A binder for this site on a CHAP domain-containing protein from Streptococcus has to cover hydrophobic side chains on the target's strands while also satisfying the polar groups and backbone of the loops around them. Burying the former is generally favorable, whereas burying the latter costs hydration that new hydrogen bonds must repay. Nothing here was measured: structures and outcomes alike came from a structure prediction model.

The target sequence was: MPRLSLLGQGNGGDWAASARRAGFRVGSTPQVGAIACWTDGGYGHVGVVTHVDSHKRIQIQESNYAGQRYIANFRGWFDPTIAQGTVSYIYPN

The starting design, a 69-residue helical minibinder, was: NNAAWFAVALVRILAHGGSPRLQEIADRAEERIEKFDGDKVREIVIETIEEIPDSEEALRELLRRLDEQ

Backbone model:
Amino acid sequence: MPRLSLLGQGNGGDWAASARRAGFRVGSTPQVGAIACWTDGGYGHVGVVTHVDSHKRIQIQESNYAGQRYIANFRGWFDPTIAQGTVSYIYPN
Amino acid sequence: NNAAWFAVALVRILAHGGSPRLQEIADRAEERIEKFDGDKVREIVIETIEEIPDSEEALRELLRRLDEQ
């Protein structure tokens, strides 16, 4: 069973390792329902993938984008591989 | 199982929401989910969504999409 406390630990660079310790699969291929995680030099960023066209064209629900403090699809279709560092995905099962 | 996954996703995006209010909501949701050992995860998720009216429509749609899988 996944442990929520393990997912709350560390910065963006540690999220993939934390997810693996909690029993989640982690990879580089986007999937609807996956948590996209970016390592952007400390704090990191996350969103939940809602649409996938290719590795370089997805949509997500996210918060804290461009100063906005609510959850929405702010970017439409965008390239997650060049947005803000290295992206990894934590898969739902 | 989808409810457990949605709870993980919700707590993660709320915790990184940047506002103190969203972080407090995430902390409460996480505590409630862990105390109930998963039995009432879906109820807690729905109640948490209702605390975030600016995002409620988006979060309910996300929950619907995850339930379809």
């Amino acid at each position: 069973m996944p442990r929520l406390s393990l997912l709350g630990q560390g910065n963006g660079g540690d999220w993939a390792a934390s997810a693996r310790r909690a029993g989640f699969r982690v990879g580089s291929t986007p999937q609807v329902g996956a948590i996209a995680c970016w390592t952007d030099g400390g704090y990191g960023h996350v969103g939940v993938v809602t649409h996938v066209d290719s590795h370089k064209r997805i949509q997500i629900q996210e918060s804290n984008y461009a100063g906005q403090r609510y959850i929405a699809n702010f970017r439409g279709w965008f390239d997650p591989t060049i947005a803000q560092g290295t992206v990894s995905y934590i898969y739902p099962n | 199982n989808n409810a457990a996954w949605f709870a993980v996703a919700l707590v993660r995006i709320l915790a990184h929401g940047g506002s103190p209010r969203l972080q407090e909501i995430a902390d409460r949701a996480e505590e409630r989910i862990e105390k109930f050992d998963g039995d009432k995860v879906r109820e807690i998720v729905i109640e948490t969504i209702e605390e975030i009216p600016d995002s409620e429509e988006a979060l309910r749609e996300l929950l619907r999409r995850l339930d379809e899988q």

Below, target residues are always labelled as such, and all others belong to the binder. Helix 1 initially made most of the contacts, with W5 against target F24, I35 and Y91, and I13 against target V46, G47, V48 and I71. Each candidate was built on the current lead and compared with it.

The first candidate, I13V+P53G, had a positive predicted effect and became the lead. V13 in helix 1 kept all of isoleucine's partners and added target E62, while G53, in a loop, just brushed target R69 and Y70. The binder shifted, bringing F6 and A9 onto target V48 and taking S55 and L59 off target I71. A shorter side chain may have let the helix settle differently, though glycine's flexibility could also have contributed.

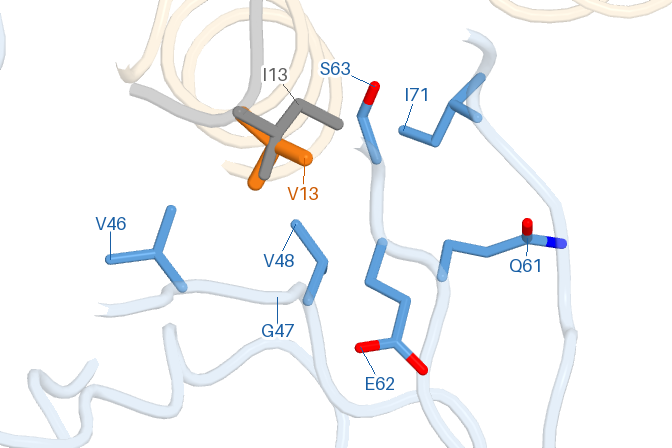
I13V near target V46, V48, E62 and I71, with the old side chain gray, the new one orange and target residues blue. In every panel, a dashed line is a polar contact in that particular model; the discussion ignores those that don't recur across predictions.

R12Y+Q23Y was predicted to boost binding and was carried forward. Like the arginine before it, Y12 in helix 1 lay against target L4, S5 and W15, but it added a hydrogen bond to the backbone of target S5. In helix 2, a glancing contact with target G8 gave way to Y23 resting on target Q9. Broad rings plausibly covered this edge well, although their contributions were not separated.

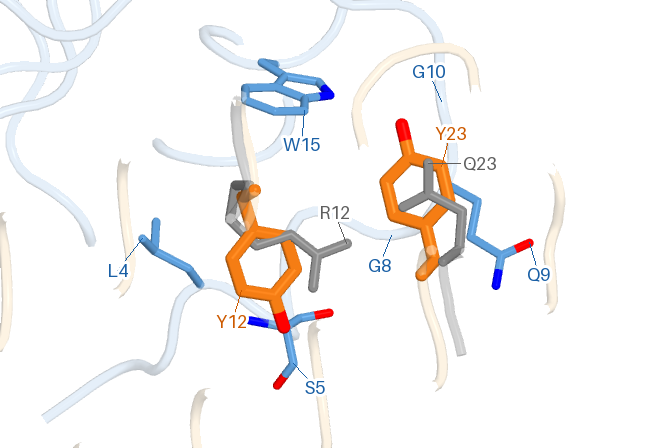
R12Y and Q23Y beside target L4, S5, Q9 and W15.

With L14K+E31R, predicted affinity was far lower, and the model could not place the binder reliably. L14 in helix 1 had touched target I71, whereas E31 in helix 2 had only grazed target R3. Lysine would put charge into a hydrophobic contact, and arginine would bring like charges together. Either might have been responsible.

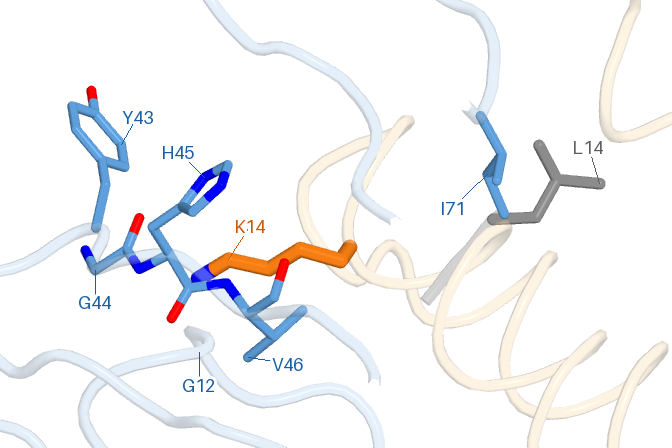
L14K overlaid on the earlier pose, with target Y43, V46 and I71.

I49L alone had a strongly negative predicted effect, leaving no trustworthy bound structure. I49 in helix 3 had leaned on target I71. Leucine is similarly hydrophobic but branches farther from the backbone, so shape may have mattered, at the interface or between the binder's own helices.

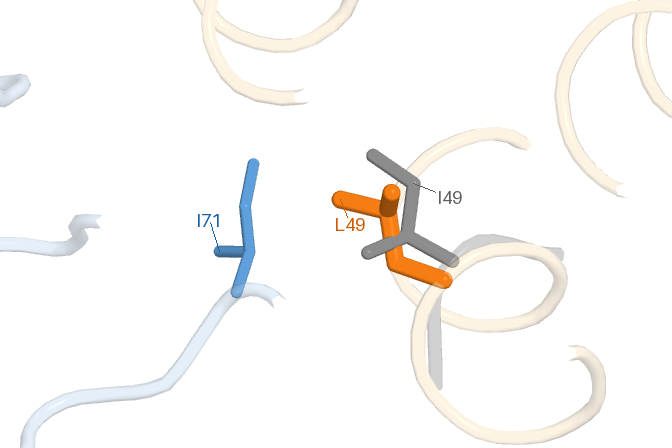
I49L superimposed on the earlier pose, beside target I71.

H16N+E30D was inferior by the score. In the loop after helix 1, N16 kept histidine's contacts with target W15 and V46 and made a backbone hydrogen bond to target N64, but lost the packing and hydrogen bond at target G12. In helix 2, D30 formed a salt bridge with target R3, giving up glutamate's packing and its hydrogen bonds to the backbone of target L4 and S5. The ion pair apparently did not repay these losses.

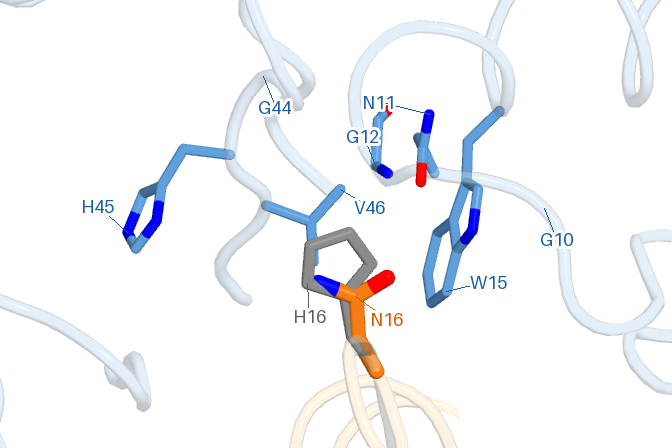
H16N with target G12, W15 and V46.

I49R+E68A was predicted to diminish binding severely, and its placement was uncertain. E68 in helix 4 had no stable target contact. Suspicion therefore fell mainly on the long, charged arginine replacing the isoleucine that had met target I71.

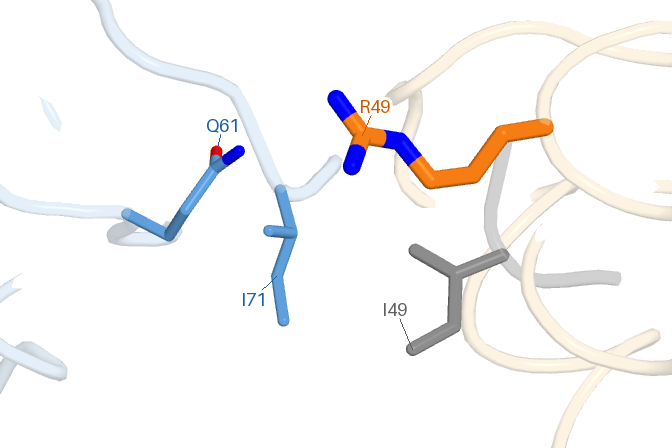
I49R drawn on the earlier pose, with target Q61 and I71.

For Y12F+P20I, predicted affinity was essentially unchanged, so the lead stayed. F12 still met target L4, S5 and W15 without tyrosine's hydrogen bond, and I20 in helix 2 lost proline's faint contact with target Q9. The hydroxyl looked dispensable here, but new polar contacts from D27 to target R3 and S5 may have masked its loss and that of the contact between Y23 and target Q9.

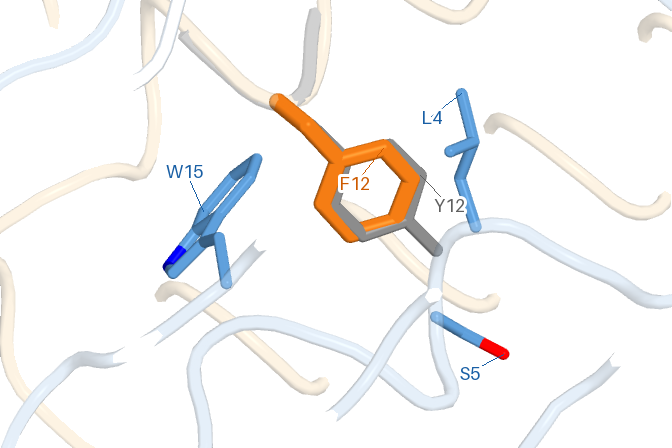
Y12F against target L4, S5 and W15.

V8R was superior by the score and became the current lead. Valine in helix 1 had simply touched target L4, whereas arginine hydrogen-bonded to target N93 and the backbone of target P2. W5 also gained contact with target N93. This single replacement suggested that a long hydrogen-bond donor suited the position, where it could reach both ends of the target chain.

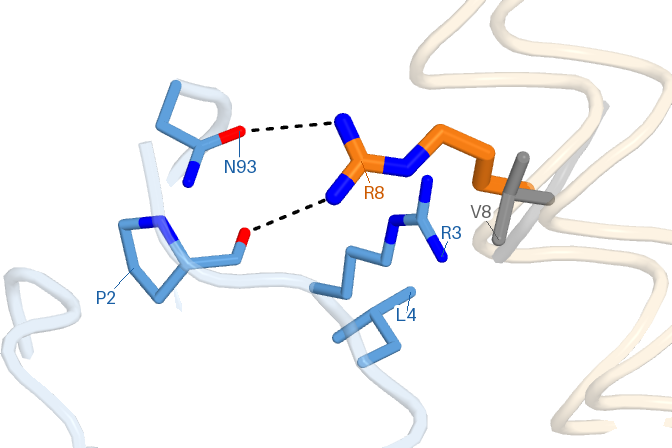
V8R among target P2, L4 and N93.

V13I+Y23Q restored two original residues, and predicted affinity was much lower. I13 touched the same target residues as valine, while Q23 left target Q9 and only skimmed target S5 and G8. The hydrogen bonds from R8 to target N93 and from Y12 to target S5 also vanished. Extra bulk under helix 1, the missing ring, or both could have unsettled the fit.

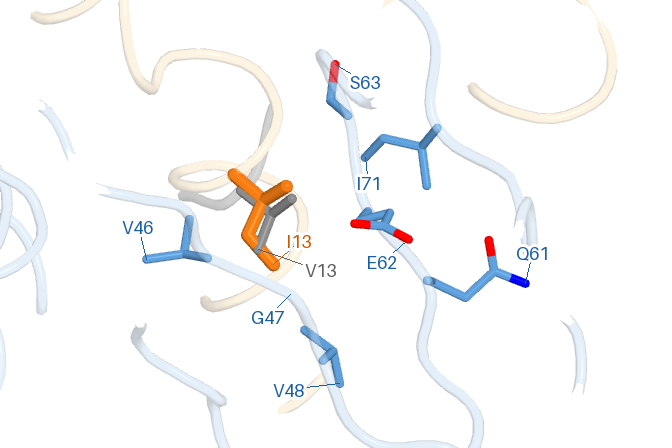
V13I over target V46, G47, V48 and I71.

The predicted effect of E30L+E34Q, both in helix 2, was strongly negative. L30 still touched target L4 but could not supply glutamate's hydrogen bonds to the target backbone, and Q34 lost the packing and salt bridge with target R3. W5 also came away from target L4, G33 and I35, so the disturbance appeared to spread to helix 1.

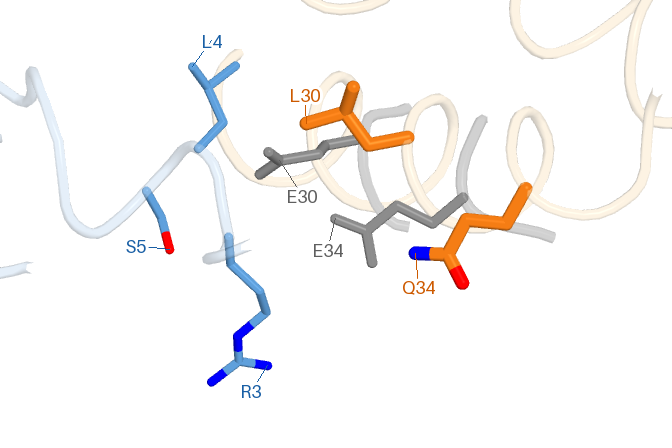
E30L and E34Q near target R3, L4 and S5.

A9L was far inferior by the score, with no dependable binding arrangement. The alanine's methyl group in helix 1 had sat against target I35 and V48. There was probably no room for leucine, however well its hydrophobicity matched those neighbors.

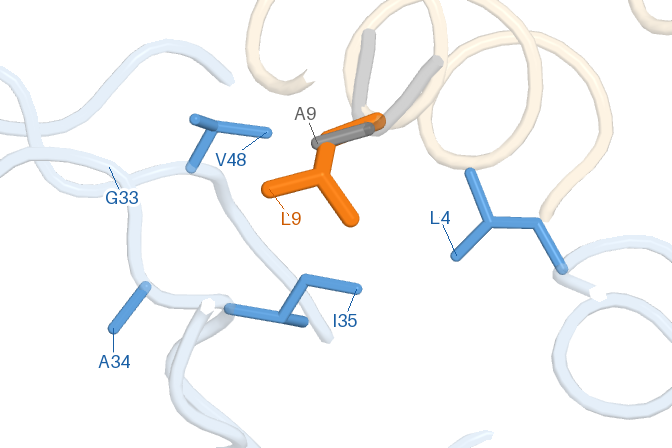
A9L beside target I35 and V48.

F6R+L62I gave higher predicted affinity and was kept. In helix 1, phenylalanine's packing against target V32, G33 and V48 was exchanged for a hydrogen bond from arginine to target Q61, which L10 now touched too. Neither residue at 62 in helix 4 contacted the target steadily. Position 6 seemed to accommodate a polar partner, although internal repacking by I62 could have shared the credit.

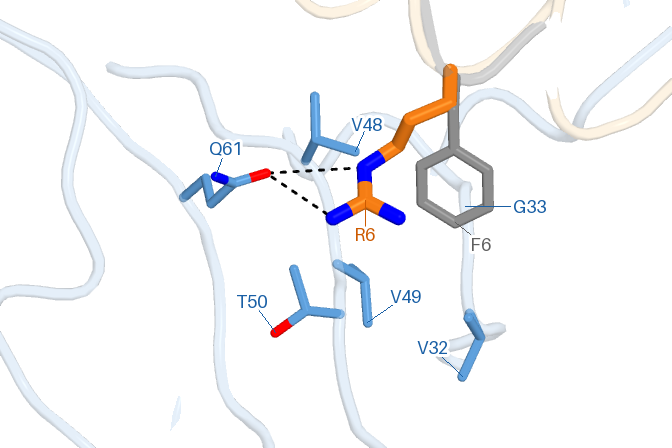
F6R with target V32, G33, V48 and Q61.

E34L+F36L also had a positive predicted effect and took over as the lead. L34 stayed against target R3, perhaps along its aliphatic portion, without the salt bridge. Loop position 36 had no persistent target contact before or after. The contacts did not explain the gain, but the ion pair was evidently expendable, which pointed toward E30L as the likelier problem in E30L+E34Q.

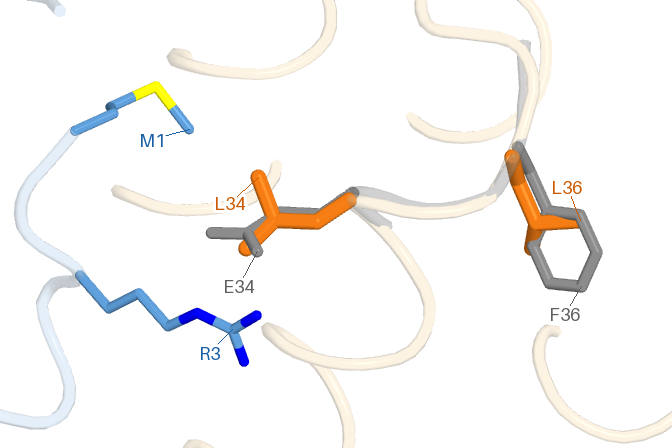
E34L and F36L, with target M1 and R3.

N1D+S55P was level with the lead by the score and was not adopted. Position 1 remained clear of the target. S55 in helix 4 had by now formed hydrogen bonds to target S63 and the backbone of target R69, whereas proline, lacking both a hydroxyl and an amide hydrogen, merely rested on target R69. Those bonds may have been worth little net energy.

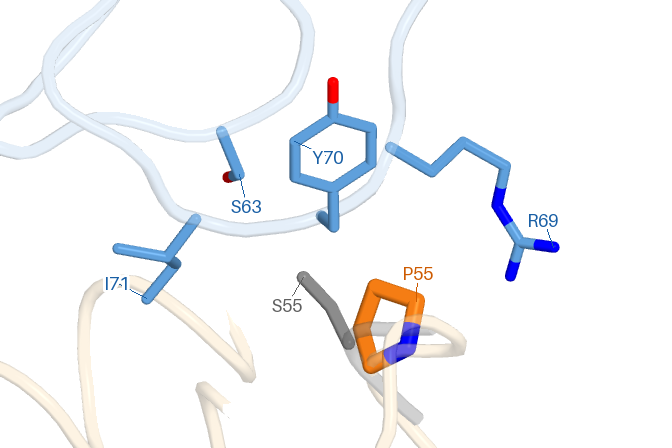
S55P next to target S63 and R69.

L14F+Y23N was predicted to diminish binding greatly. F14 retained leucine's contact with target I71, but N23 lost tyrosine's hold on target Q9 and scarcely reached target G8. As with V13I+Y23Q, removing this ring accompanied a large drop, though crowding by F14 could not be excluded.

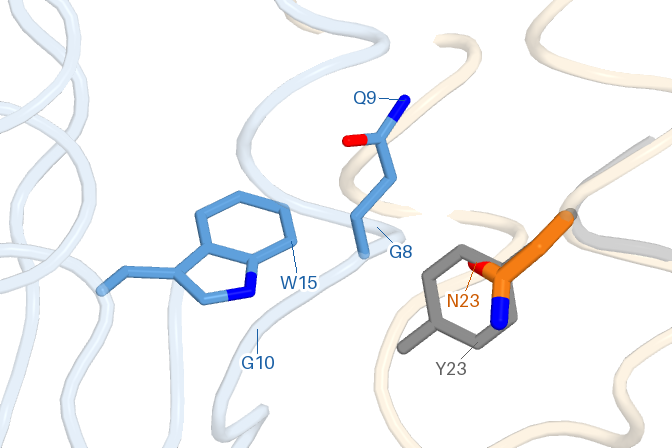
Y23N near target G8 and Q9.

Predicted affinity was lower for H16A+G18Q. A16 kept contact with target W15 and the backbone hydrogen bond to target N64, but lost target G12 and V46. In the same loop, Q18 gained a hydrogen bond to target R69 where glycine had made no lasting contact. Losing the imidazole was a plausible cause, as was restricting the loop's flexibility.

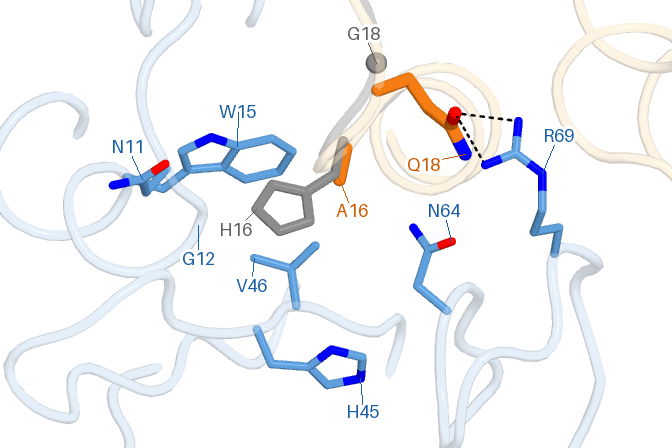
H16A and G18Q with target G12, W15, V46 and R69.

G18Q+I49L had a negative predicted effect. Q18 hydrogen-bonded to target N64 and R69, while L49 lost isoleucine's contact with target I71. This again suggested that position 49 was sensitive to shape, although the penalty was milder than for I49L alone on an earlier lead.

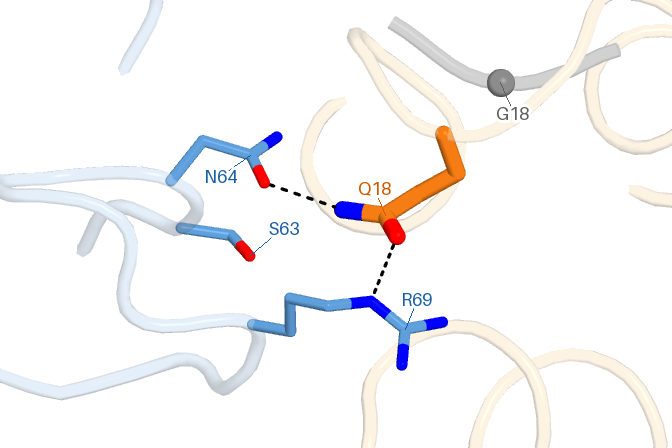
G18Q beside target N64 and R69.

A29I+S55P had a neutral predicted effect and was set aside. Position 29 in helix 2 stayed off the target, and P55 again traded serine's hydrogen bonds for packing on target R69. V13 lost target I71, while V13 and H16 gained backbone hydrogen bonds to target S63 and Y43, respectively, which may have compensated.

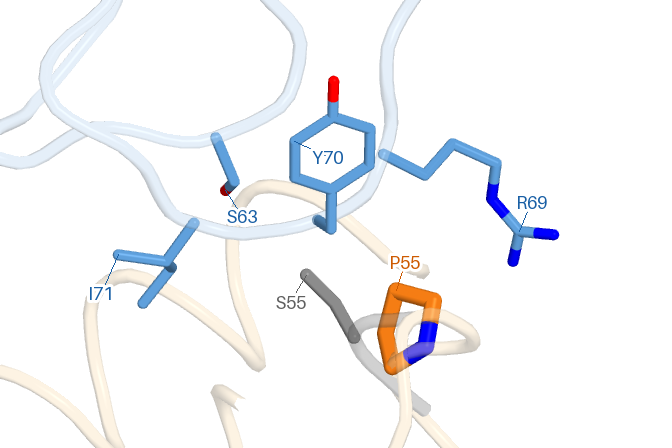
S55P with target S63, R69 and I71.

The best design was thus the lead left by E34L+F36L, carrying F6R+V8R+R12Y+I13V+Q23Y+E34L+F36L+P53G+L62I. Its predicted affinity was far higher than the starting design's, and its interface was modelled confidently.

Its sequence was: NNAAWRARALVYVLAHGGSPRLYEIADRAEERILKLDGDKVREIVIETIEEIGDSEEALREILRRLDEQ

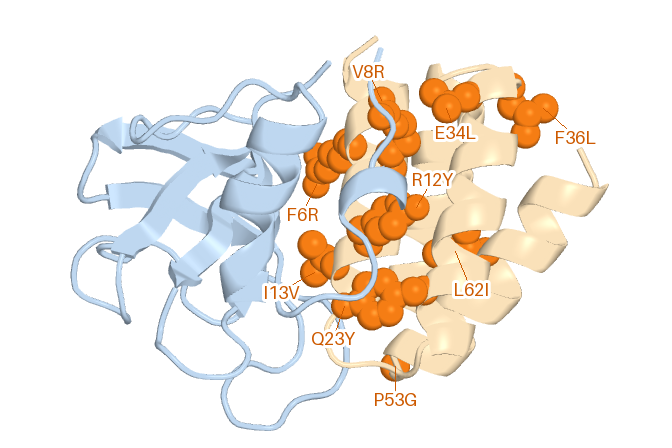
The whole final complex, with the target pale blue, the binder pale orange and side chains that differ from the start as orange spheres.

Overall, the predictions favored a closely fitted hydrophobic face on helix 1. W5, never replaced, covered target F24, I35, Y91 and P92. Position 9 needed to stay small against target I35, V13 suited the surface at target V46 and G47, and L10, L14 and I49 gathered around target I71. Aromatic rings were favored at 12, against target L4 and W15, and probably at 23, against target Q9.

Around that face, the predictions favored polar side chains with enough reach: R8 for target P2 and N93 most clearly, and, on evidence from paired replacements, R6 for target Q61, H16 for target G12, and E30 for the backbone of target L4 and S5. The salt bridge at 34 and the hydrogen bonds at 55 appeared optional. The predictions argued against bulk at 9, leucine at 49, charge at 14 or 49, and shortening 16, 23 or 30, even when a new polar contact came in exchange.